Substitutions in an antibody Fv against a putative oxidoreductase

The target is a putative oxidoreductase from Pseudomonadota, possibly a single domain of it: MATSNVVFITGATSGFGEAAAQVFADAGWSLVLSGRRYPRLKALQDRLVARVPVHIIELDVRDSEAVAAAVASLPADFADITTLINNAGLALSPLPAQEVGAGGLEKR

The starting design is an antibody Fv with these variable domains: VH: QVQLVQSGAEVKKPGSSVKVSCKASGGIFRNDDFHWVRQAPGQGLEWMGIIYLILDTIYYNQRFKGRVTITADESTSTAYMELSSLRSEDTAVYYCAREKDSEFVNLGMDVWGQGTLVTVSS VL: DIVMTQTPLSLSVTPGQPASISCRSSQSLRQVSGNNALHWYLQKPGQSPQLLIYEASNRFSGVPDRFSGSGSGTDFTLKISRVEAEDVGVYYCMQDIQEPVTFGQGTKLEIK

In silico complex, binder last:
Amino acid sequence: MATSNVVFITGATSGFGEAAAQVFADAGWSLVLSGRRYPRLKALQDRLVARVPVHIIELDVRDSEAVAAAVASLPADFADITTLINNAGLALSPLPAQEVGAGGLEKR
Amino acid sequence: QVQLVQSGAEVKKPGSSVKVSCKASGGIFRNDDFHWVRQAPGQGLEWMGIIYLILDTIYYNQRFKGRVTITADESTSTAYMELSSLRSEDTAVYYCAREKDSEFVNLGMDVWGQGTLVTVSS
Amino acid sequence: DIVMTQTPLSLSVTPGQPASISCRSSQSLRQVSGNNALHWYLQKPGQSPQLLIYEASNRFSGVPDRFSGSGSGTDFTLKISRVEAEDVGVYYCMQDIQEPVTFGQGTKLEIK
């Protein structure tokens, strides 16, 4: 079985988030893209889906229960998240030092 | 604090083209999305299309298929809409409107230009 | 395309009295988050449209609290608790859940 890398990006259609989506797509990663503006998410997906698998979720990252439910309900091909880029969450609260992020970048 | 200033009124002949400009100030131009909306005299609002600058993507209303071209120049913070093969029915006020870059709220079109009257007559 | 239908198309109101405008969409505007992609605009005479209400029920910055929005899915309402002279103009609902973006026909509000 081929092992796939999956990155989950919040704030995916804004400047830093879009740039991250492009970098990971160029590296062959599967993408989970989230944000509040579904048409923008769809436009980004349409650009990238021919290159890598892309899943989009309209999601308010301030709603922690909705985030947990969305992660739990990811399709099997996207469920084993390798890396989280919390681009949207950086503006909401200070993160602990162990949670790395310019835009909430976290590596495994 | 974003402001949109559009080019001045134009009088055009049928069959010609018009290009309307929309200069943005007070924000980061590349982060925002720019819509074009027109309004014929005494009529409602009609959406023409959008440019998503960050995404390098443009979407047109199919009603204008092949006649509308939307572009932008990031160096001057200016969006453009060109309408070709003009007809008398294209007489309208043409608005640009910005949709704010936000990951938390959908404000829709929260800032509008002053409008550009395009009159198409023989 | 999502059709947006406003009622009434014209409204004449005595100053100080309430007004109510209905907007119906041909498809649900409710997103996965529970938010509705429905916005209300006012176009005062000779002016560009201005945002009043975003996401069905939130007042935009600077909009007086006599304006309120409600509804979900396919049925939405804009209410003005006490109409003032500066409220005259044409009111539009707009959906941006999908492209093409579409507006209602407009509701002209006049003072009688």

The site includes the target's Gly11 to Ser14 loop, loop residues Arg36 and Arg37, a helix bearing Arg40, Ala43, Leu44 and Arg47, and the acidic Glu18, Glu58 and Asp60. At the start, heavy-chain loops cover Arg37 and the helix, while light-chain loops meet Arg36 and Glu58. Numbering is sequential along each chain and follows no antibody scheme. All structures and binding outcomes here are computed, and none is measured.

1. After heavy-chain Tyr52Glu/Asp101Thr, how well does the antibody bind? Far less well than the starting design, the prediction says. Beforehand, Tyr52 in CDR-H2 lies against target Arg40, and Asp101 in CDR-H3 forms a salt bridge with target Arg37. The variant cannot be placed reliably on the target. An aromatic ring suits arginine's flat face, so its loss may matter, but this round cannot separate the substitutions.

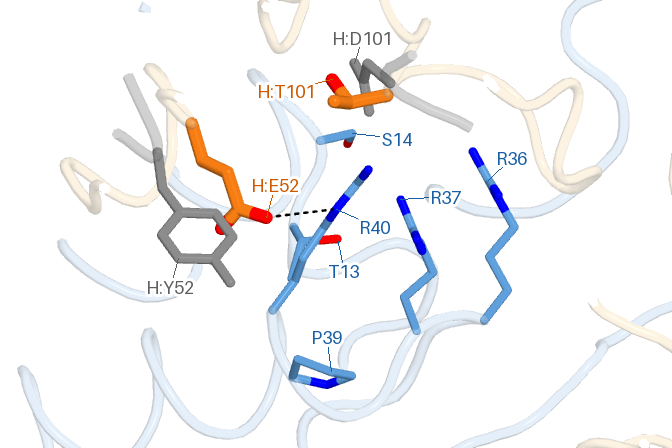
Heavy-chain Tyr52Glu/Asp101Thr is shown near target Arg37 and Arg40, with old side chains gray, new ones orange and target residues blue. In every panel, a dashed line is a polar contact in that particular model; the description keeps to bonds found in a majority of the models.

2. Does the heavy-chain Asp33Lys/Ile54Phe variant gain or lose affinity? It is predicted to lose a great deal. In the starting design, Asp33 in CDR-H1 pairs with target Arg37 and Arg40, while Ile54 in CDR-H2 rests on target Gly15 and Glu18. No dependable arrangement emerges for the variant. Lysine plausibly repels the arginines, although the bulkier phenylalanine could also contribute.

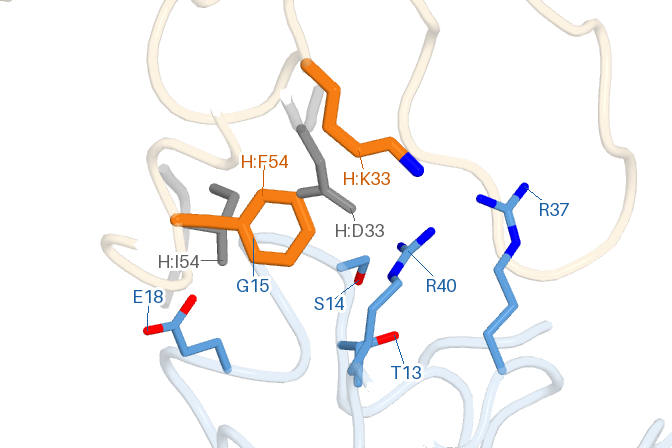
Heavy-chain Asp33Lys/Ile54Phe is shown with target Gly15, Glu18, Arg37 and Arg40.

3. Is heavy-chain Thr57Leu a gain, a loss or a wash? A large predicted loss. Thr57 in CDR-H2 only grazes target Ala43 and Arg47, yet with leucine the model finds no convincing complex. Such light contacts do not explain the drop. Threonine's small size or its hydroxyl may help the loop fit beside the target helix.

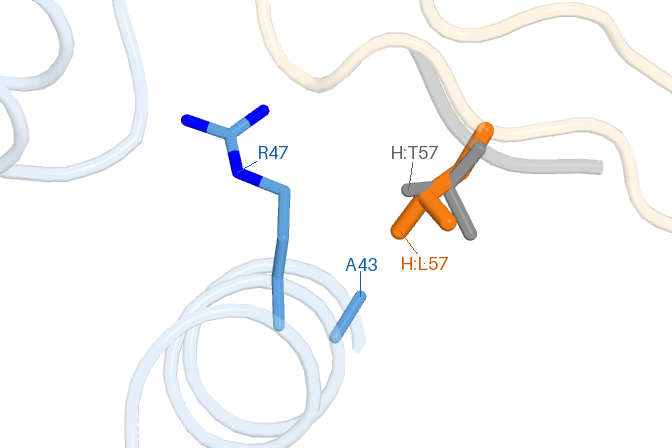
Heavy-chain Thr57Leu is shown beside target Ala43 and Arg47.

4. Suppose heavy-chain Asp33Glu/Glu103Val were present: would the antibody be a poorer binder? Yes, it is modelled as poorer than the starting design. The longer Glu33 keeps the salt bridge to target Arg40 but loses the one to Arg37, and heavy-chain Glu99 gains a bridge to target Arg40. In CDR-H3, Val103 touches target Gly11, as glutamate does, and adds target Ala88. The cost may come from moving one carboxylate, removing the other, or both.

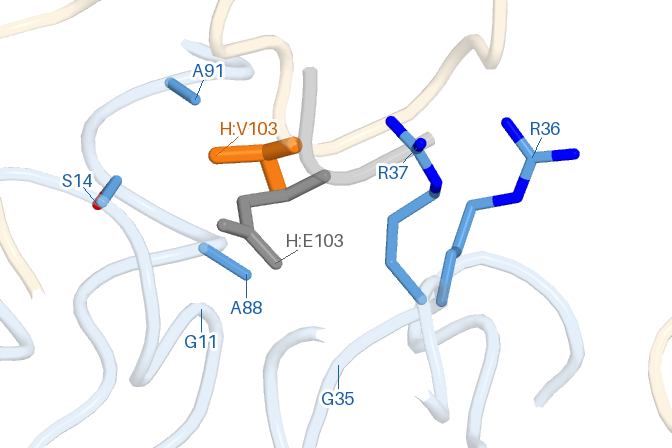
Heavy-chain Glu103Val is shown with target Gly11, Ser14, Arg36 and Ala88.

5. Is the interaction likely to be reinforced by heavy-chain Leu55Tyr/Ser102Asp? No, predicted binding is about the same, and the starting design stays. Like leucine, Tyr55 in CDR-H2 contacts target Thr13, Glu18, Arg40 and Leu44, and it adds target Ala43 and a hydrogen bond to the Thr13 backbone. The backbone bond to target Arg47 passes to heavy-chain Ile54. In CDR-H3, Asp102 gives up serine's backbone bond to target Arg37, and heavy-chain Phe104 loses its bond to target Arg62 and contact with Leu92. Gains and losses may cancel.

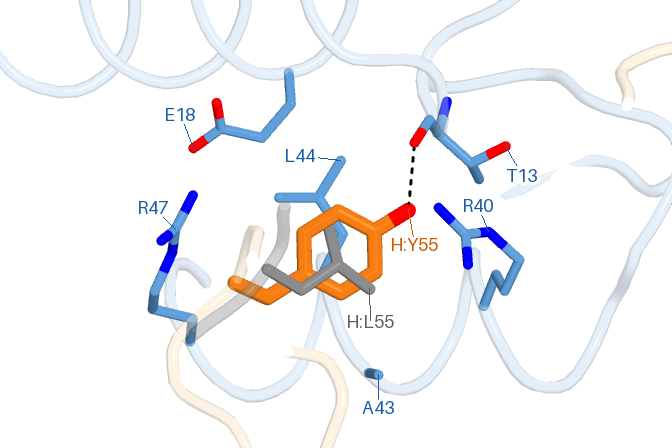
Heavy-chain Leu55Tyr is shown among target Thr13, Glu18, Arg40, Ala43 and Leu44.

6. Is the heavy-chain Leu55Phe/Asp101Gly variant expected to keep, gain or lose binding? It is expected to gain, and it becomes the best design so far. Phe55 keeps leucine's contacts and adds target Ala43. Gly101 gives up the salt bridge to target Arg37 and only brushes Ser14 and Arg40. Heavy-chain Ile54 and Phe104 let go of target Gly15 and Arg62, respectively. The ring may fill its space better, or glycine may let CDR-H3 settle, but neither effect is isolated.

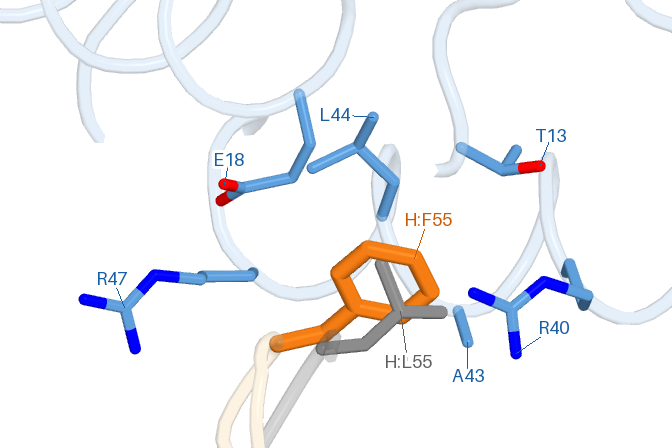
Heavy-chain Leu55Phe is shown among target Thr13, Glu18, Arg40, Ala43 and Leu44.

7. After heavy-chain Glu99Asp, how well does this design bind? Better, according to the prediction, and the substitution is carried forward. Either acid at this CDR-H3 position forms a salt bridge with target Arg37. With aspartate, heavy-chain Asn106 also hydrogen-bonds to that arginine, and light-chain Ser33 meets target Asp60. The shorter side chain may hold the arginine where its other partners can reach it.

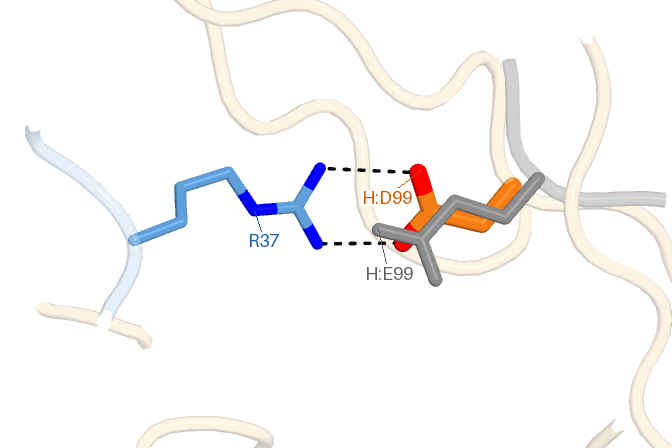
Heavy-chain Glu99Asp is shown with target Arg37.

8. Does heavy-chain Tyr52Met/light-chain Asn35Trp raise or lower affinity? Computed affinity falls far below that of the best design so far. Tyr52 covers target Arg40 and Ala43, whereas methionine keeps only Arg40. In CDR-L1, Asn35 hardly reaches target Arg36, while tryptophan lies against it and bonds to target Asp60. The light chain gains other polar contacts, but heavy-chain Thr57, Gly101 and Asn106 lose hydrogen bonds to target Ala43, Arg40 and Arg37, respectively. The light-chain gains apparently cannot offset the heavy-chain losses.

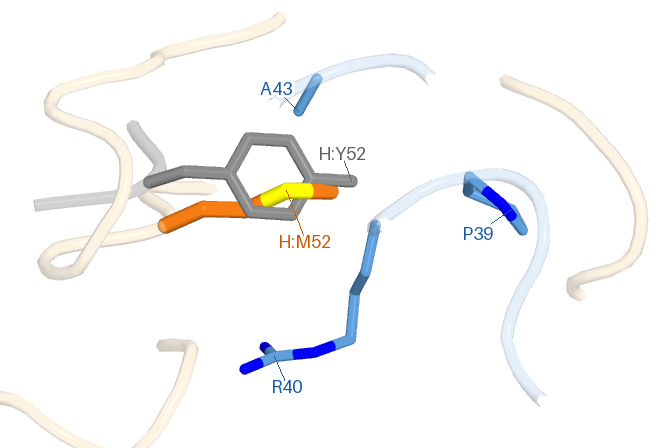
Heavy-chain Tyr52Met is shown with target Pro39, Arg40 and Ala43.

9. Heavy-chain Ile54Leu/light-chain Asn35Thr: gain, loss or wash? A predicted wash, so the pair is not kept. Leu54 retains isoleucine's contact with target Glu18 and adds a backbone hydrogen bond to target Arg47. Thr35 loses asparagine's faint touch on target Arg36, while light-chain Ser33 bonds to that arginine and light-chain Val32 meets target Leu59. These modest changes may be unimportant or may balance each other.

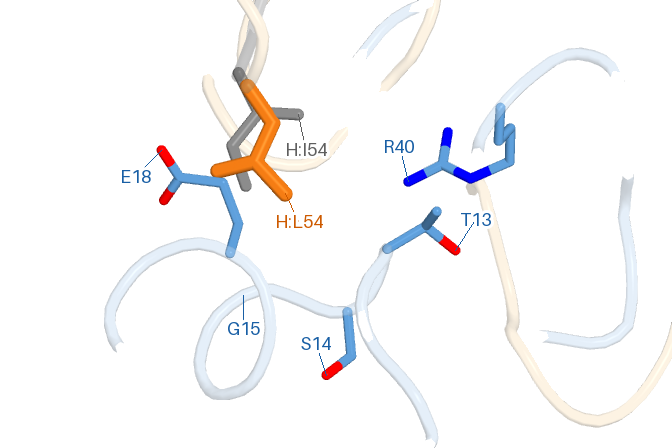
Heavy-chain Ile54Leu is shown near target Gly15, Glu18 and Arg40.

10. Suppose the design carried heavy-chain Asn106Glu/light-chain Gln98Met: would it bind more poorly? Yes, far more poorly in the model. Glu106 in CDR-H3 still lies against target Arg37 but lacks asparagine's hydrogen bond, and light-chain Asp96 loses its salt bridge to the same arginine. Position 98 in CDR-L3 skims target Pro39 with either residue. New contacts, including a bridge from light-chain Glu55 to target Arg36, do not compensate. Another acid may crowd the negative charges already around target Arg37.

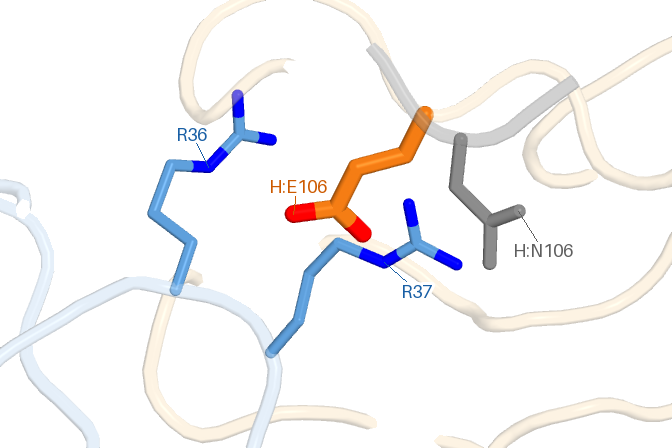
Heavy-chain Asn106Glu is shown with target Arg36 and Arg37.

11. Is heavy-chain Tyr52Ile/light-chain Asp96Leu likely to reinforce the interaction? No, it is predicted to undermine it severely. The pair removes both the ring that covers target Arg40 and Ala43 and the CDR-L3 charge that pairs with target Arg37. The variant's position on the target is too uncertain to assign new contacts. Either loss could be responsible, since aliphatic side chains supply neither a flat ring nor a charge.

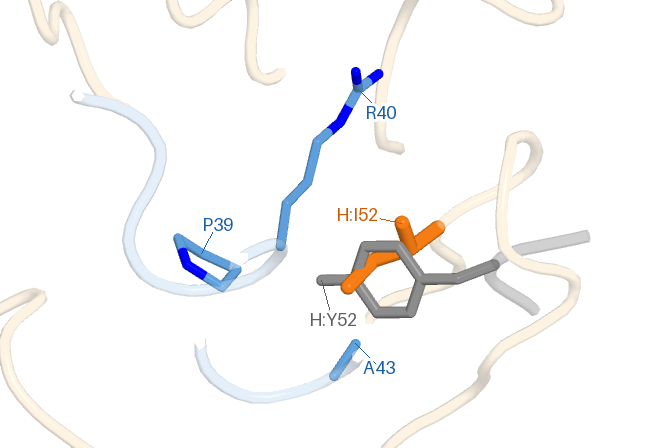
Heavy-chain Tyr52Ile is shown with target Pro39, Arg40 and Ala43.

12. Should the heavy-chain Tyr59Leu/light-chain Gln31Asn variant keep, gain or lose binding? It is expected to lose heavily. Tyr59 in CDR-H2 rests on target Ala43 and hydrogen-bonds to target Asp46, while leucine makes no lasting contact. In CDR-L1, Gln31 bonds to the backbone of target Arg36, whereas the shorter asparagine touches target Glu58 instead. Both substitutions sacrifice reach and a hydrogen bond, which may account for the decline.

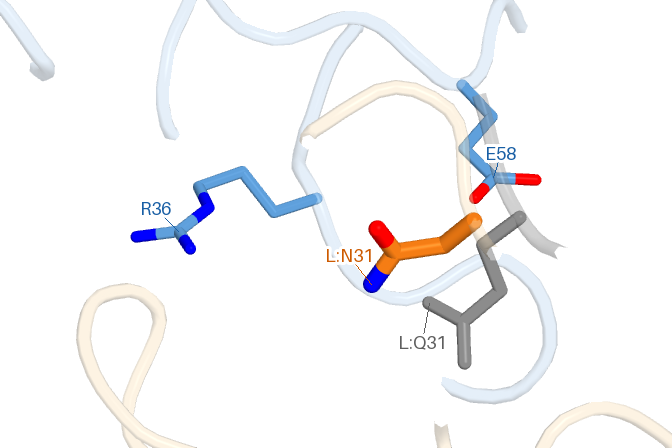
Light-chain Gln31Asn is shown with target Arg36 and Glu58.

13. After heavy-chain Asn31Thr/Ile54Leu, how well does the antibody bind? It is predicted to bind better than the best design so far, and both substitutions are kept. Position 31 in CDR-H1 has no stable target contact before or after. Leu54 stays against target Glu18 and again adds the backbone bond to target Arg47. That bond also appears in round 9 without a net gain, so the contacts do not fully explain this result.

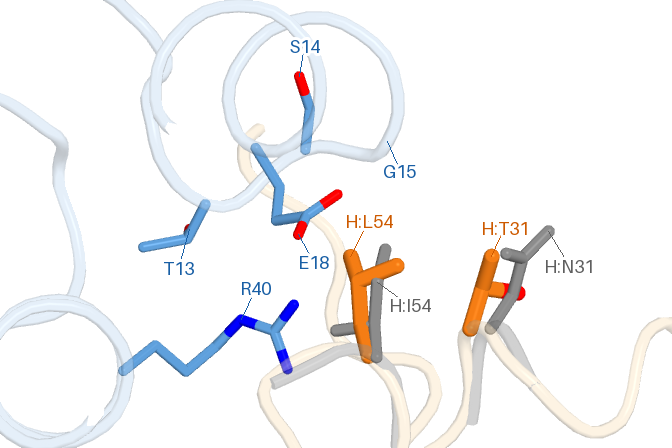
Heavy-chain Asn31Thr/Ile54Leu is shown with target Ser14, Gly15 and Glu18.

14. Does the heavy-chain Tyr59Val/Glu103Gln variant gain or lose affinity? It suffers a large predicted loss and is set aside. Val59 lacks tyrosine's contacts with target Ala43 and Asp46. Glu103 nestles against target Gly11, Thr13 and Ser14, hydrogen-bonding to the Thr13 side chain and to the backbones of target Thr13 and Arg36. Glutamine maintains none of this. The antibody shifts, with heavy-chain Phe104 and light-chain Gln31 making new contacts to target Arg36. A carboxylate may suit this loop better than an amide, though the missing tyrosine could matter as much.

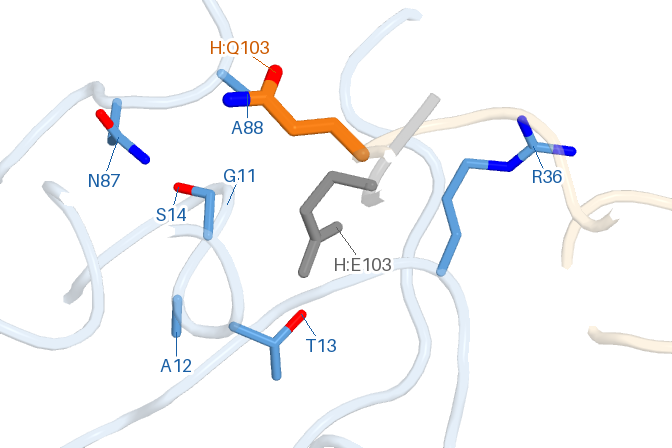
Heavy-chain Glu103Gln is shown with target Gly11, Thr13, Ser14 and Arg36.

The best design overall comes from round 13, carries heavy-chain Asn31Thr/Ile54Leu/Leu55Phe/Glu99Asp/Asp101Gly, and is predicted to bind far better than the start: VH: QVQLVQSGAEVKKPGSSVKVSCKASGGIFRTDDFHWVRQAPGQGLEWMGIIYLLFDTIYYNQRFKGRVTITADESTSTAYMELSSLRSEDTAVYYCARDKGSEFVNLGMDVWGQGTLVTVSS VL: DIVMTQTPLSLSVTPGQPASISCRSSQSLRQVSGNNALHWYLQKPGQSPQLLIYEASNRFSGVPDRFSGSGSGTDFTLKISRVEAEDVGVYYCMQDIQEPVTFGQGTKLEIK

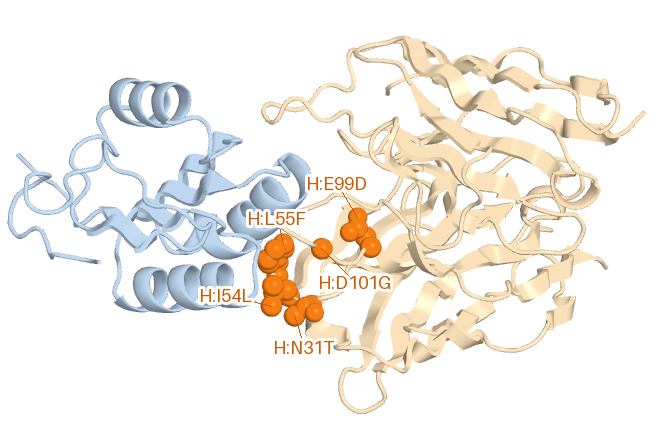
The whole final complex is shown with the target pale blue, the antibody pale orange and side chains that differ from the start as orange spheres.

The predictions favor short, well-placed acids around the target's arginines. Heavy-chain Asp33 pairs with target Arg40, while heavy-chain Asp99, light-chain Asp96 and the neutral heavy-chain Asn106 hold target Arg37. Heavy-chain Glu103 engages the target loop around Thr13, and heavy-chain position 101 does well as glycine.

Along the target's helices, they favor aromatic rings at heavy-chain positions 52, 55 and 59, a small threonine at 57 and an aliphatic residue at 54. They disfavor leucine at heavy-chain 57, along with variants that remove either tyrosine, reverse or lengthen heavy-chain Asp33, neutralize heavy-chain Glu103 or light-chain Asp96, or add an acid at heavy-chain 106. Only heavy-chain Thr57Leu and Glu99Asp are tested alone, so the other preferences are inferred from paired substitutions and modelled contacts.